# Variants of a minibinder against a Lactobacillaceae esterase

Target, an esterase from Lactobacillaceae: MKKIFLIDGYGGSPTVNWLDWIGRQLENEFQIKKICINKPDVAEVEKFDNALVNQIDEIESSYFICHSLGCVTLIRYLIKIKKVPKGIIFVSPFDQHVHGFDMFDEFFVHAPLELLNLDSNKSIIISSMNDPIIPFKYSQEVAEKLKIPFILCPTGAHFRASDGMVKFPAILTYIQSNWKN

Starting design, a 65-residue minibinder: MKVKVEGNKLIINLPVPDKDVDDETMVKVMKAQLEALYSGKISKLVITSDKGEEPVEAPIIPVKR

Every structure and binding outcome here comes from prediction, and none has been measured.

The site centers on the target's largely nonpolar stretch from Pro149 to Pro154 and the helices beside it. The binder's first helix lies across this surface, with Met30 and Leu34 against target Ile151 and Gln33 hydrogen-bonded to the backbone of target Leu152. The binder's fourth strand runs past target Phe136 and Gln140, and its tail reaches target Ser120.

## Step 1: Tyrosine in place of Asp23

In this model, tyrosine in place of Asp23 appears to leave the binder far worse at binding the target. Asp23, in the binder's first helix, rests against target Pro169. The variant cannot be placed reliably on the target, so the tyrosine's contacts and the cause of the decline are unknown. The starting design remains the running best.

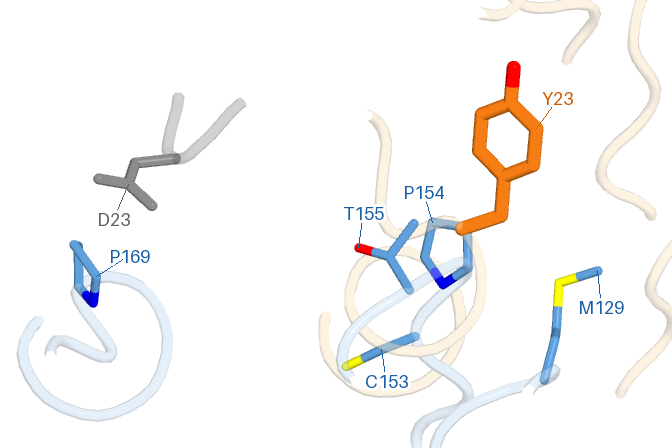
Tyrosine (orange) in place of Asp23 (gray), laid onto the earlier design's pose, with target residues including Pro154 and Pro169 in blue. These views use one predicted model apiece and draw its polar contacts as dashes; the discussion ignores those that don't recur across predictions.

## Step 2: Alanine in place of Asp23

Put simply, alanine in place of Asp23 is predicted to make this binder stick to the target far less tightly. Again there is no trustworthy pose to compare with the aspartate's contact on target Pro169. A small side chain fares as badly as a large one, so bulk alone is an unlikely explanation. The edit is dropped.

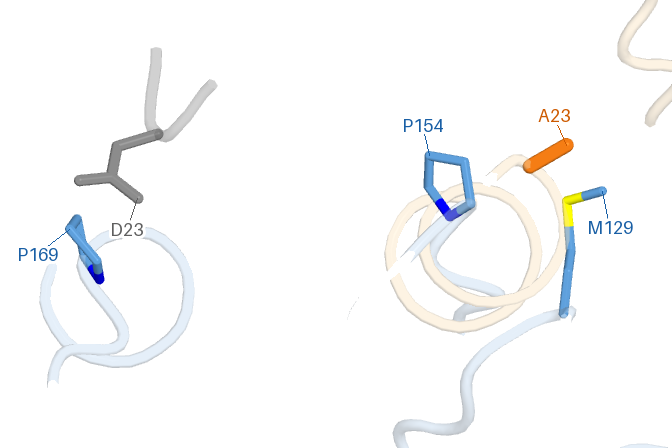
Alanine in place of Asp23, laid onto the earlier design's pose, with target Met129, Pro154 and Pro169.

## Step 3: Lysine in place of Pro59

A change is made to the binder: lysine in place of Pro59. The predicted outcome for binding is an improvement. In the fourth strand, proline lies against target Gln140 and hydrogen-bonds to it through the binder's backbone. Lysine keeps both contacts and adds a salt bridge to target Glu144. Binder Ile47 also gains contact with target Leu152, and binder Ile61 with target Ala143.

The charge pair may help, but so may removing proline, whose ring restricts the shape of a strand. This variant becomes the running best.

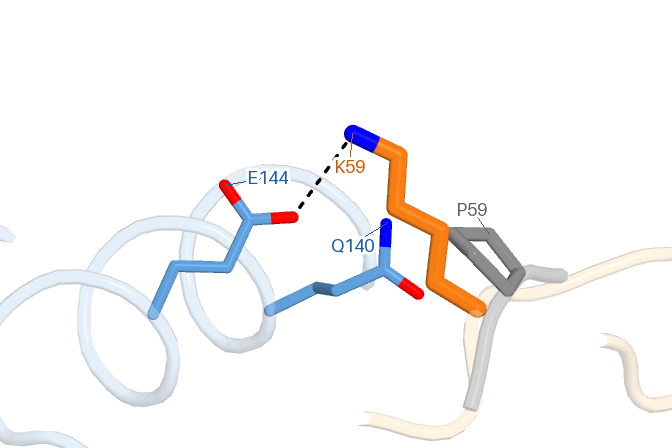
Lysine in place of Pro59, with target Gln140 and Glu144.

## Step 4: Glutamate in place of Asp23

In this model, glutamate in place of Asp23 appears to leave binding no better or worse. The longer side chain keeps the negative charge and the contact with target Pro169. Binder Lys59 now presses against target Glu144, while binder Tyr38 loses its hydrogen bond to the backbone of target Ser120 and binder Val63 leaves target Ile148. The running best keeps Asp23.

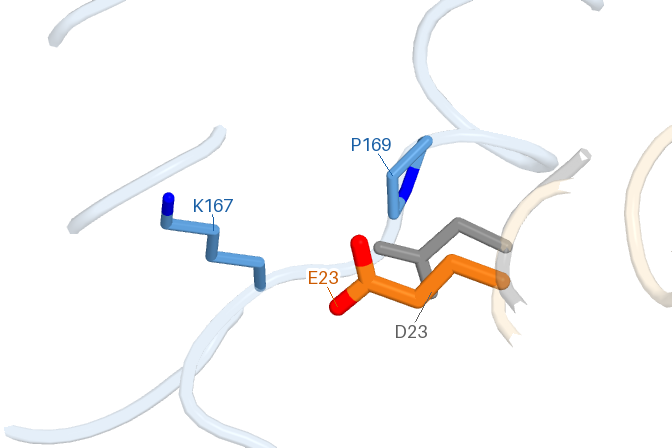
Glutamate in place of Asp23, with target Lys167 and Pro169.

## Step 5: Tyrosine in place of Asp18

Tyrosine in place of Asp18 is predicted to make this binder stick more tightly. In the running best, this loop aspartate lies against target Pro154. Tyrosine holds that contact and reaches target Met129 too. A broad aromatic ring plausibly suits these nonpolar side chains better than a short carboxylate, which prefers to stay in water. The edit is carried forward alongside Lys59.

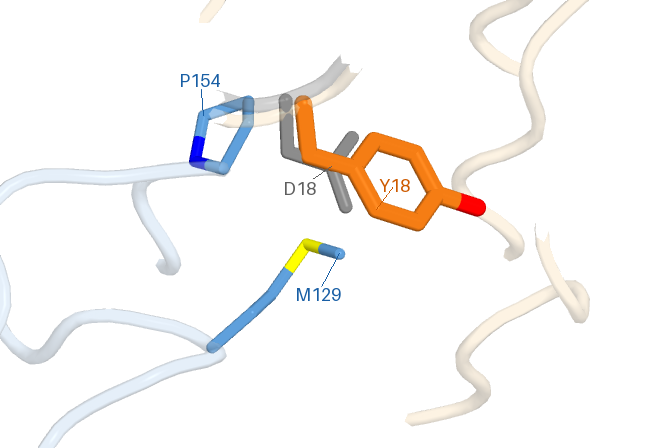
Tyrosine in place of Asp18, with target Met129 and Pro154.

## Step 6: Serine in place of Leu37

The binder receives serine in place of Leu37, and the computed outcome for binding is an improvement. Both side chains meet target Pro149 from the first helix. The new contacts lie elsewhere, between binder Ile61 and target Lys147 and Ile148. A smaller residue may let the binder's tail settle closer, though that link is an inference. Ser37 joins the running best.

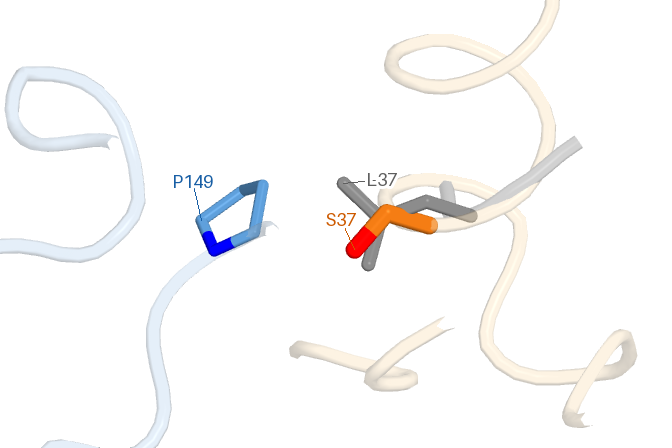
Serine in place of Leu37, with target Pro149.

## Step 7: Glutamine in place of Met26

As modelled, glutamine in place of Met26 leaves the binder about as good at binding the target. Methionine, in the first helix, nestles against target Cys153 and Pro154. Glutamine trades that packing for a hydrogen bond to the backbone of target Thr155, and binder Met30 gains contact with target Thr173. Gains and losses may offset each other. Met26 stays.

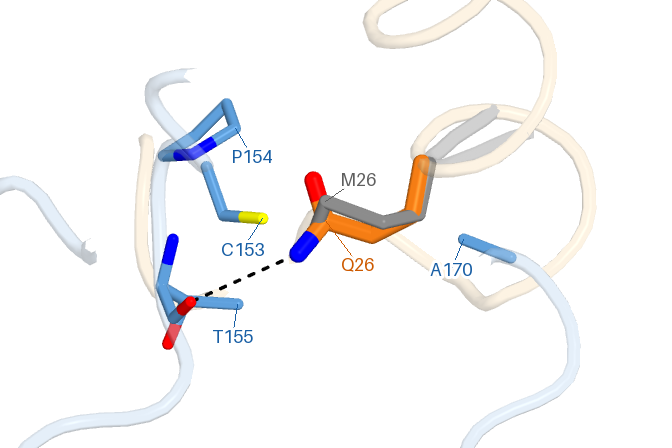
Glutamine in place of Met26, with target Cys153, Pro154, Thr155 and Ala170.

## Step 8: Methionine in place of Val29

With methionine in place of Val29, this binder is expected to stick much as before. Either residue sits against target Pro154 from the first helix, so the longer chain finds no new partner. Binder Gln33 also loses its packing against target Leu152. The running best keeps valine, which seems large enough for this contact.

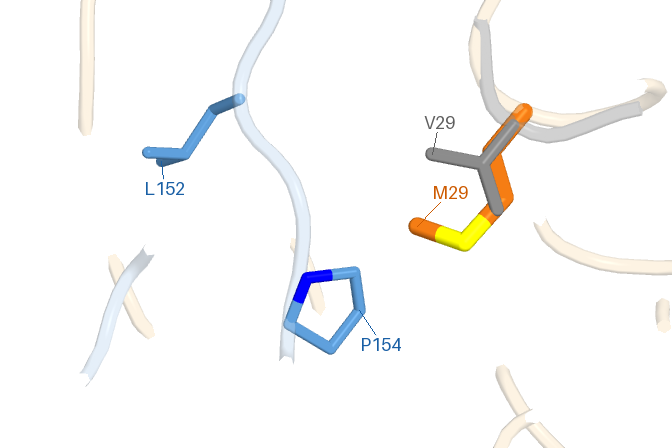
Methionine in place of Val29, with target Leu152 and Pro154.

## Step 9: Aspartate in place of Met26

The edit is aspartate in place of Met26, and the predicted outcome for binding is essentially no change. Methionine's packing against target Cys153 and Pro154 goes, and the short acid only grazes target Pro154, Thr155 and Ala170. Binder Tyr18 loses target Pro154, while binder Met30 again gains target Thr173. The contacts do not clearly explain why these losses cost so little. The edit is not kept.

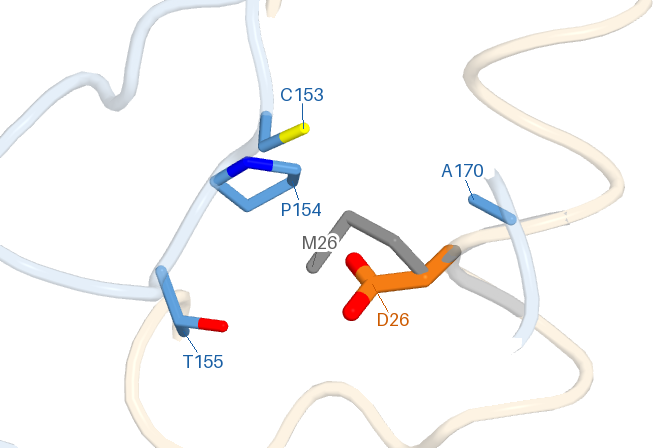
Aspartate in place of Met26, with target Cys153, Pro154, Thr155 and Ala170.

## Step 10: Threonine in place of Lys59

In this model, threonine in place of Lys59 appears to leave the binder no better or worse at binding. The salt bridge and packing with target Glu144 disappear. Threonine retains the contacts with target Gln140 and adds a side-chain hydrogen bond to it.

The salt bridge therefore looks replaceable. One polar contact may stand in for another, or both residues may simply suit a strand better than proline. Lys59 stays in the running best.

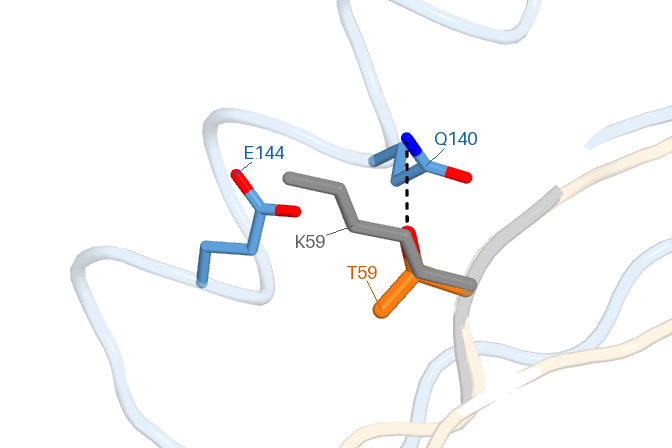
Threonine in place of Lys59, with target Gln140 and Glu144.

## Step 11: Methionine in place of Val27

Put simply, methionine in place of Val27 leaves the binder's predicted hold about as tight as before. From the first helix, valine meets target Ala170 and Thr173, whereas methionine meets target Pro169 and Ala170. The nonpolar contact shifts along the target helix in what looks like an even trade. Val27 stays.

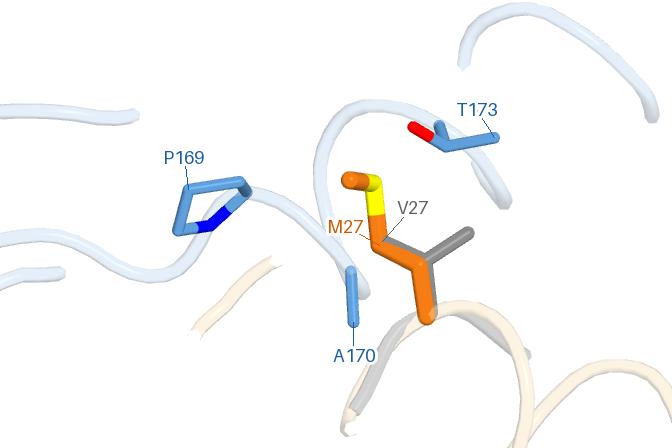
Methionine in place of Val27, with target Pro169, Ala170 and Thr173.

## Step 12: Arginine in place of Lys19

A change is made to a binder loop: arginine in place of Lys19. Computed binding shows no real change. Both long, positive side chains only skim target Thr155, and arginine's extra hydrogen-bonding capacity finds no partner on the target. The running best stands.

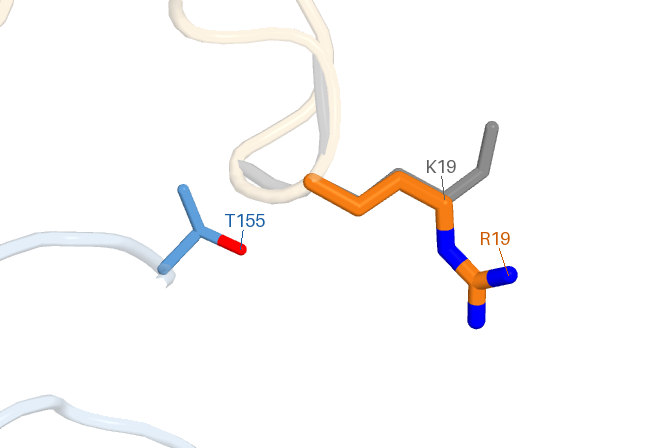
Arginine in place of Lys19, with target Thr155.

## Step 13: Glycine in place of Lys19

Glycine in place of Lys19 appears, in this model, to leave binding no better or worse. Contact with target Thr155 is marginal before and after. Since the whole side chain and its charge can go, they probably contribute little to the interface. The edit is not carried forward.

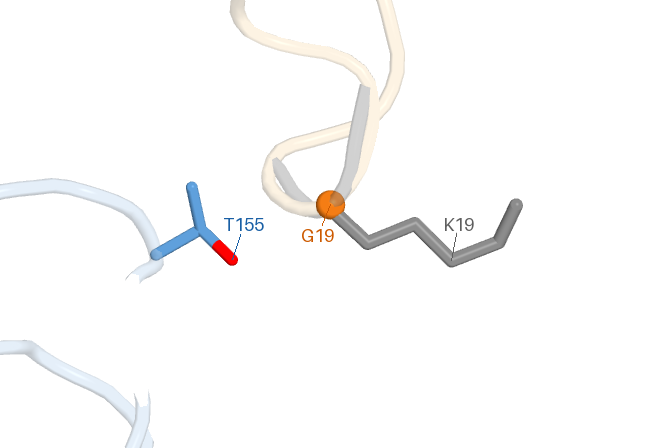
Glycine in place of Lys19, with target Thr155.

## Step 14: Leucine in place of Val27

With leucine in place of Val27, the binder is predicted to stick about as tightly as the running best. Leucine rests on target Ala170 and Thr173, just as valine does. Its extra carbon preserves the nonpolar character but reaches no new partner, and valine is retained.

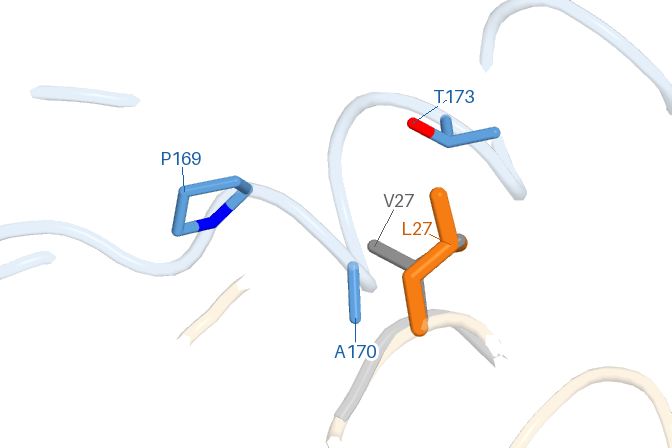
Leucine in place of Val27, with target Pro169, Ala170 and Thr173.

## Step 15: Serine in place of Met26

The binder takes serine in place of Met26, and the modelled outcome for binding is no appreciable change. Serine gives up target Cys153 and Pro154 and merely brushes target Ala170. Binder Met30 picks up target Thr173, as it does with glutamine or aspartate here, which may compensate for the lost packing. Met26 remains.

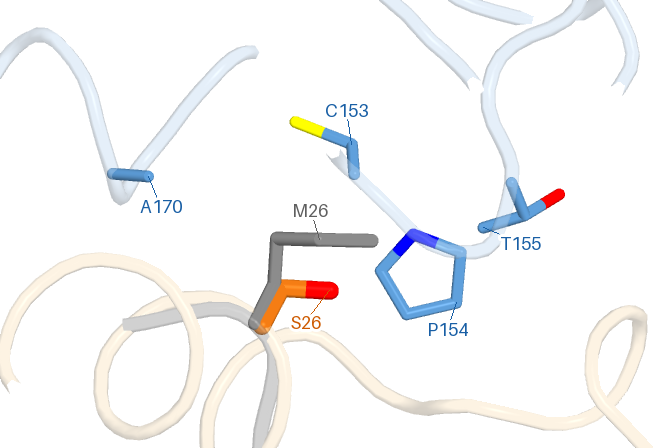
Serine in place of Met26, with target Cys153, Pro154, Thr155 and Ala170.

## Step 16: Tyrosine in place of Glu57

In this model, tyrosine in place of Glu57 seems neither to help nor to hurt binding. This fourth-strand position makes only glancing contact with target Phe136 and Lys137, whichever residue it holds. An aromatic ring presumably adds little without a surface to lie on. The running best keeps Glu57.

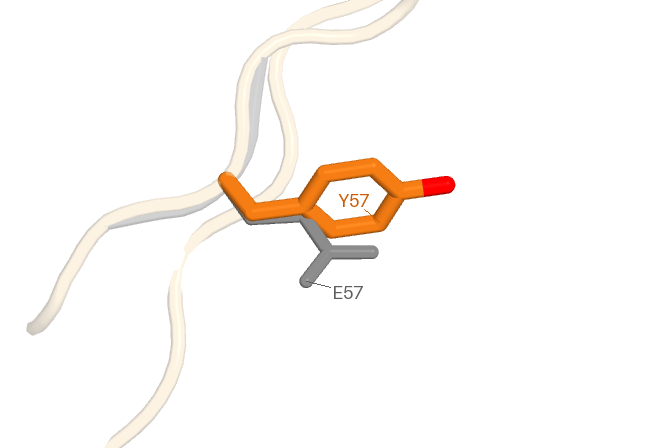
Tyrosine in place of Glu57, with no target residue near enough to be drawn.

## Step 17: Alanine in place of Val27

Alanine in place of Val27 is expected to leave this binder sticking much as before. The methyl group still meets target Ala170 but loses valine's contact with target Thr173, suggesting that this contact is dispensable. The edit is not kept.

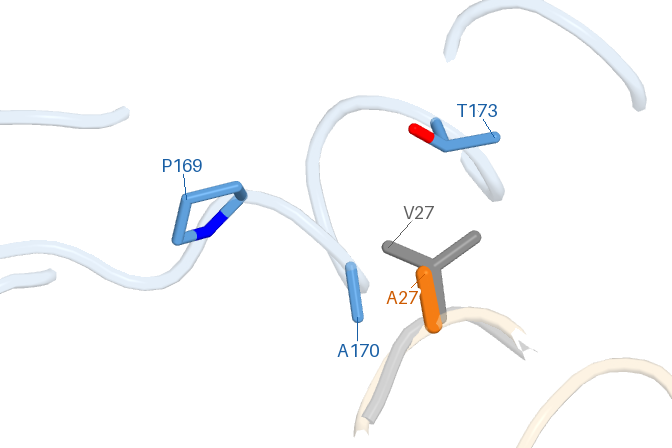
Alanine in place of Val27, with target Pro169, Ala170 and Thr173.

## Step 18: Tyrosine in place of Asp23, alongside Tyr18, Ser37 and Lys59

An earlier edit is made to the current running best: tyrosine in place of Asp23. The predicted outcome for binding is essentially no change. Tyrosine keeps the aspartate's contact with target Pro169 and adds target Lys167.

The same edit causes a large predicted decline in the starting design. The intervening edits may together anchor the binder well enough to tolerate it, but none can be singled out. Asp23 stays.

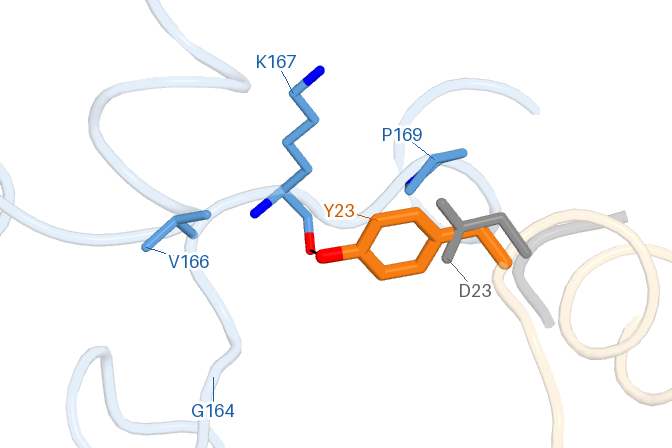
Tyrosine in place of Asp23, with target Gly164, Val166, Lys167 and Pro169.

## The overall best and what the target favors

The overall best is the step 6 variant, with tyrosine in place of Asp18, serine in place of Leu37 and lysine in place of Pro59. Its predicted binding is far better than the starting design's, and its interface is modelled with confidence.

Final sequence: MKVKVEGNKLIINLPVPYKDVDDETMVKVMKAQLEASYSGKISKLVITSDKGEEPVEAKIIPVKR

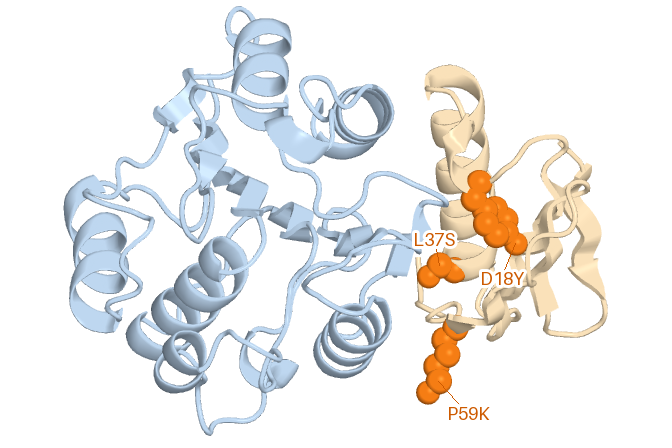
The whole final complex, with the target pale blue, the binder pale orange and the side chains that differ from the start as orange spheres.

The predictions favor a binder that covers the target's nonpolar surface and secures it with hydrogen bonds. Binder Met30 and Leu34 cover target Ile151, binder Leu45 and Ile47 meet target Leu152, binder Val56 and Ala58 meet target Phe136, and binder Ile61 and Val63 lie against target Ile148. Binder Gln33 and Lys64 hydrogen-bond to the target's backbone. These positions are never edited, so their importance is inferred from contacts alone.

Among the edited binder positions, the predictions favor tyrosine at 18, against target Met129 and Pro154, and the small serine over leucine at 37. At 59 they favor lysine or threonine, each with a polar side-chain contact to the target. Position 27 accepts nonpolar residues from alanine to methionine, and 26 tolerates polar ones, but neither these edits nor those at 19, 29 and 57 bring a predicted gain.

The predictions argue against proline at 59 and aspartate at 18. They also advise keeping Asp23, since its replacements are at best neutral and, in the starting design, very costly.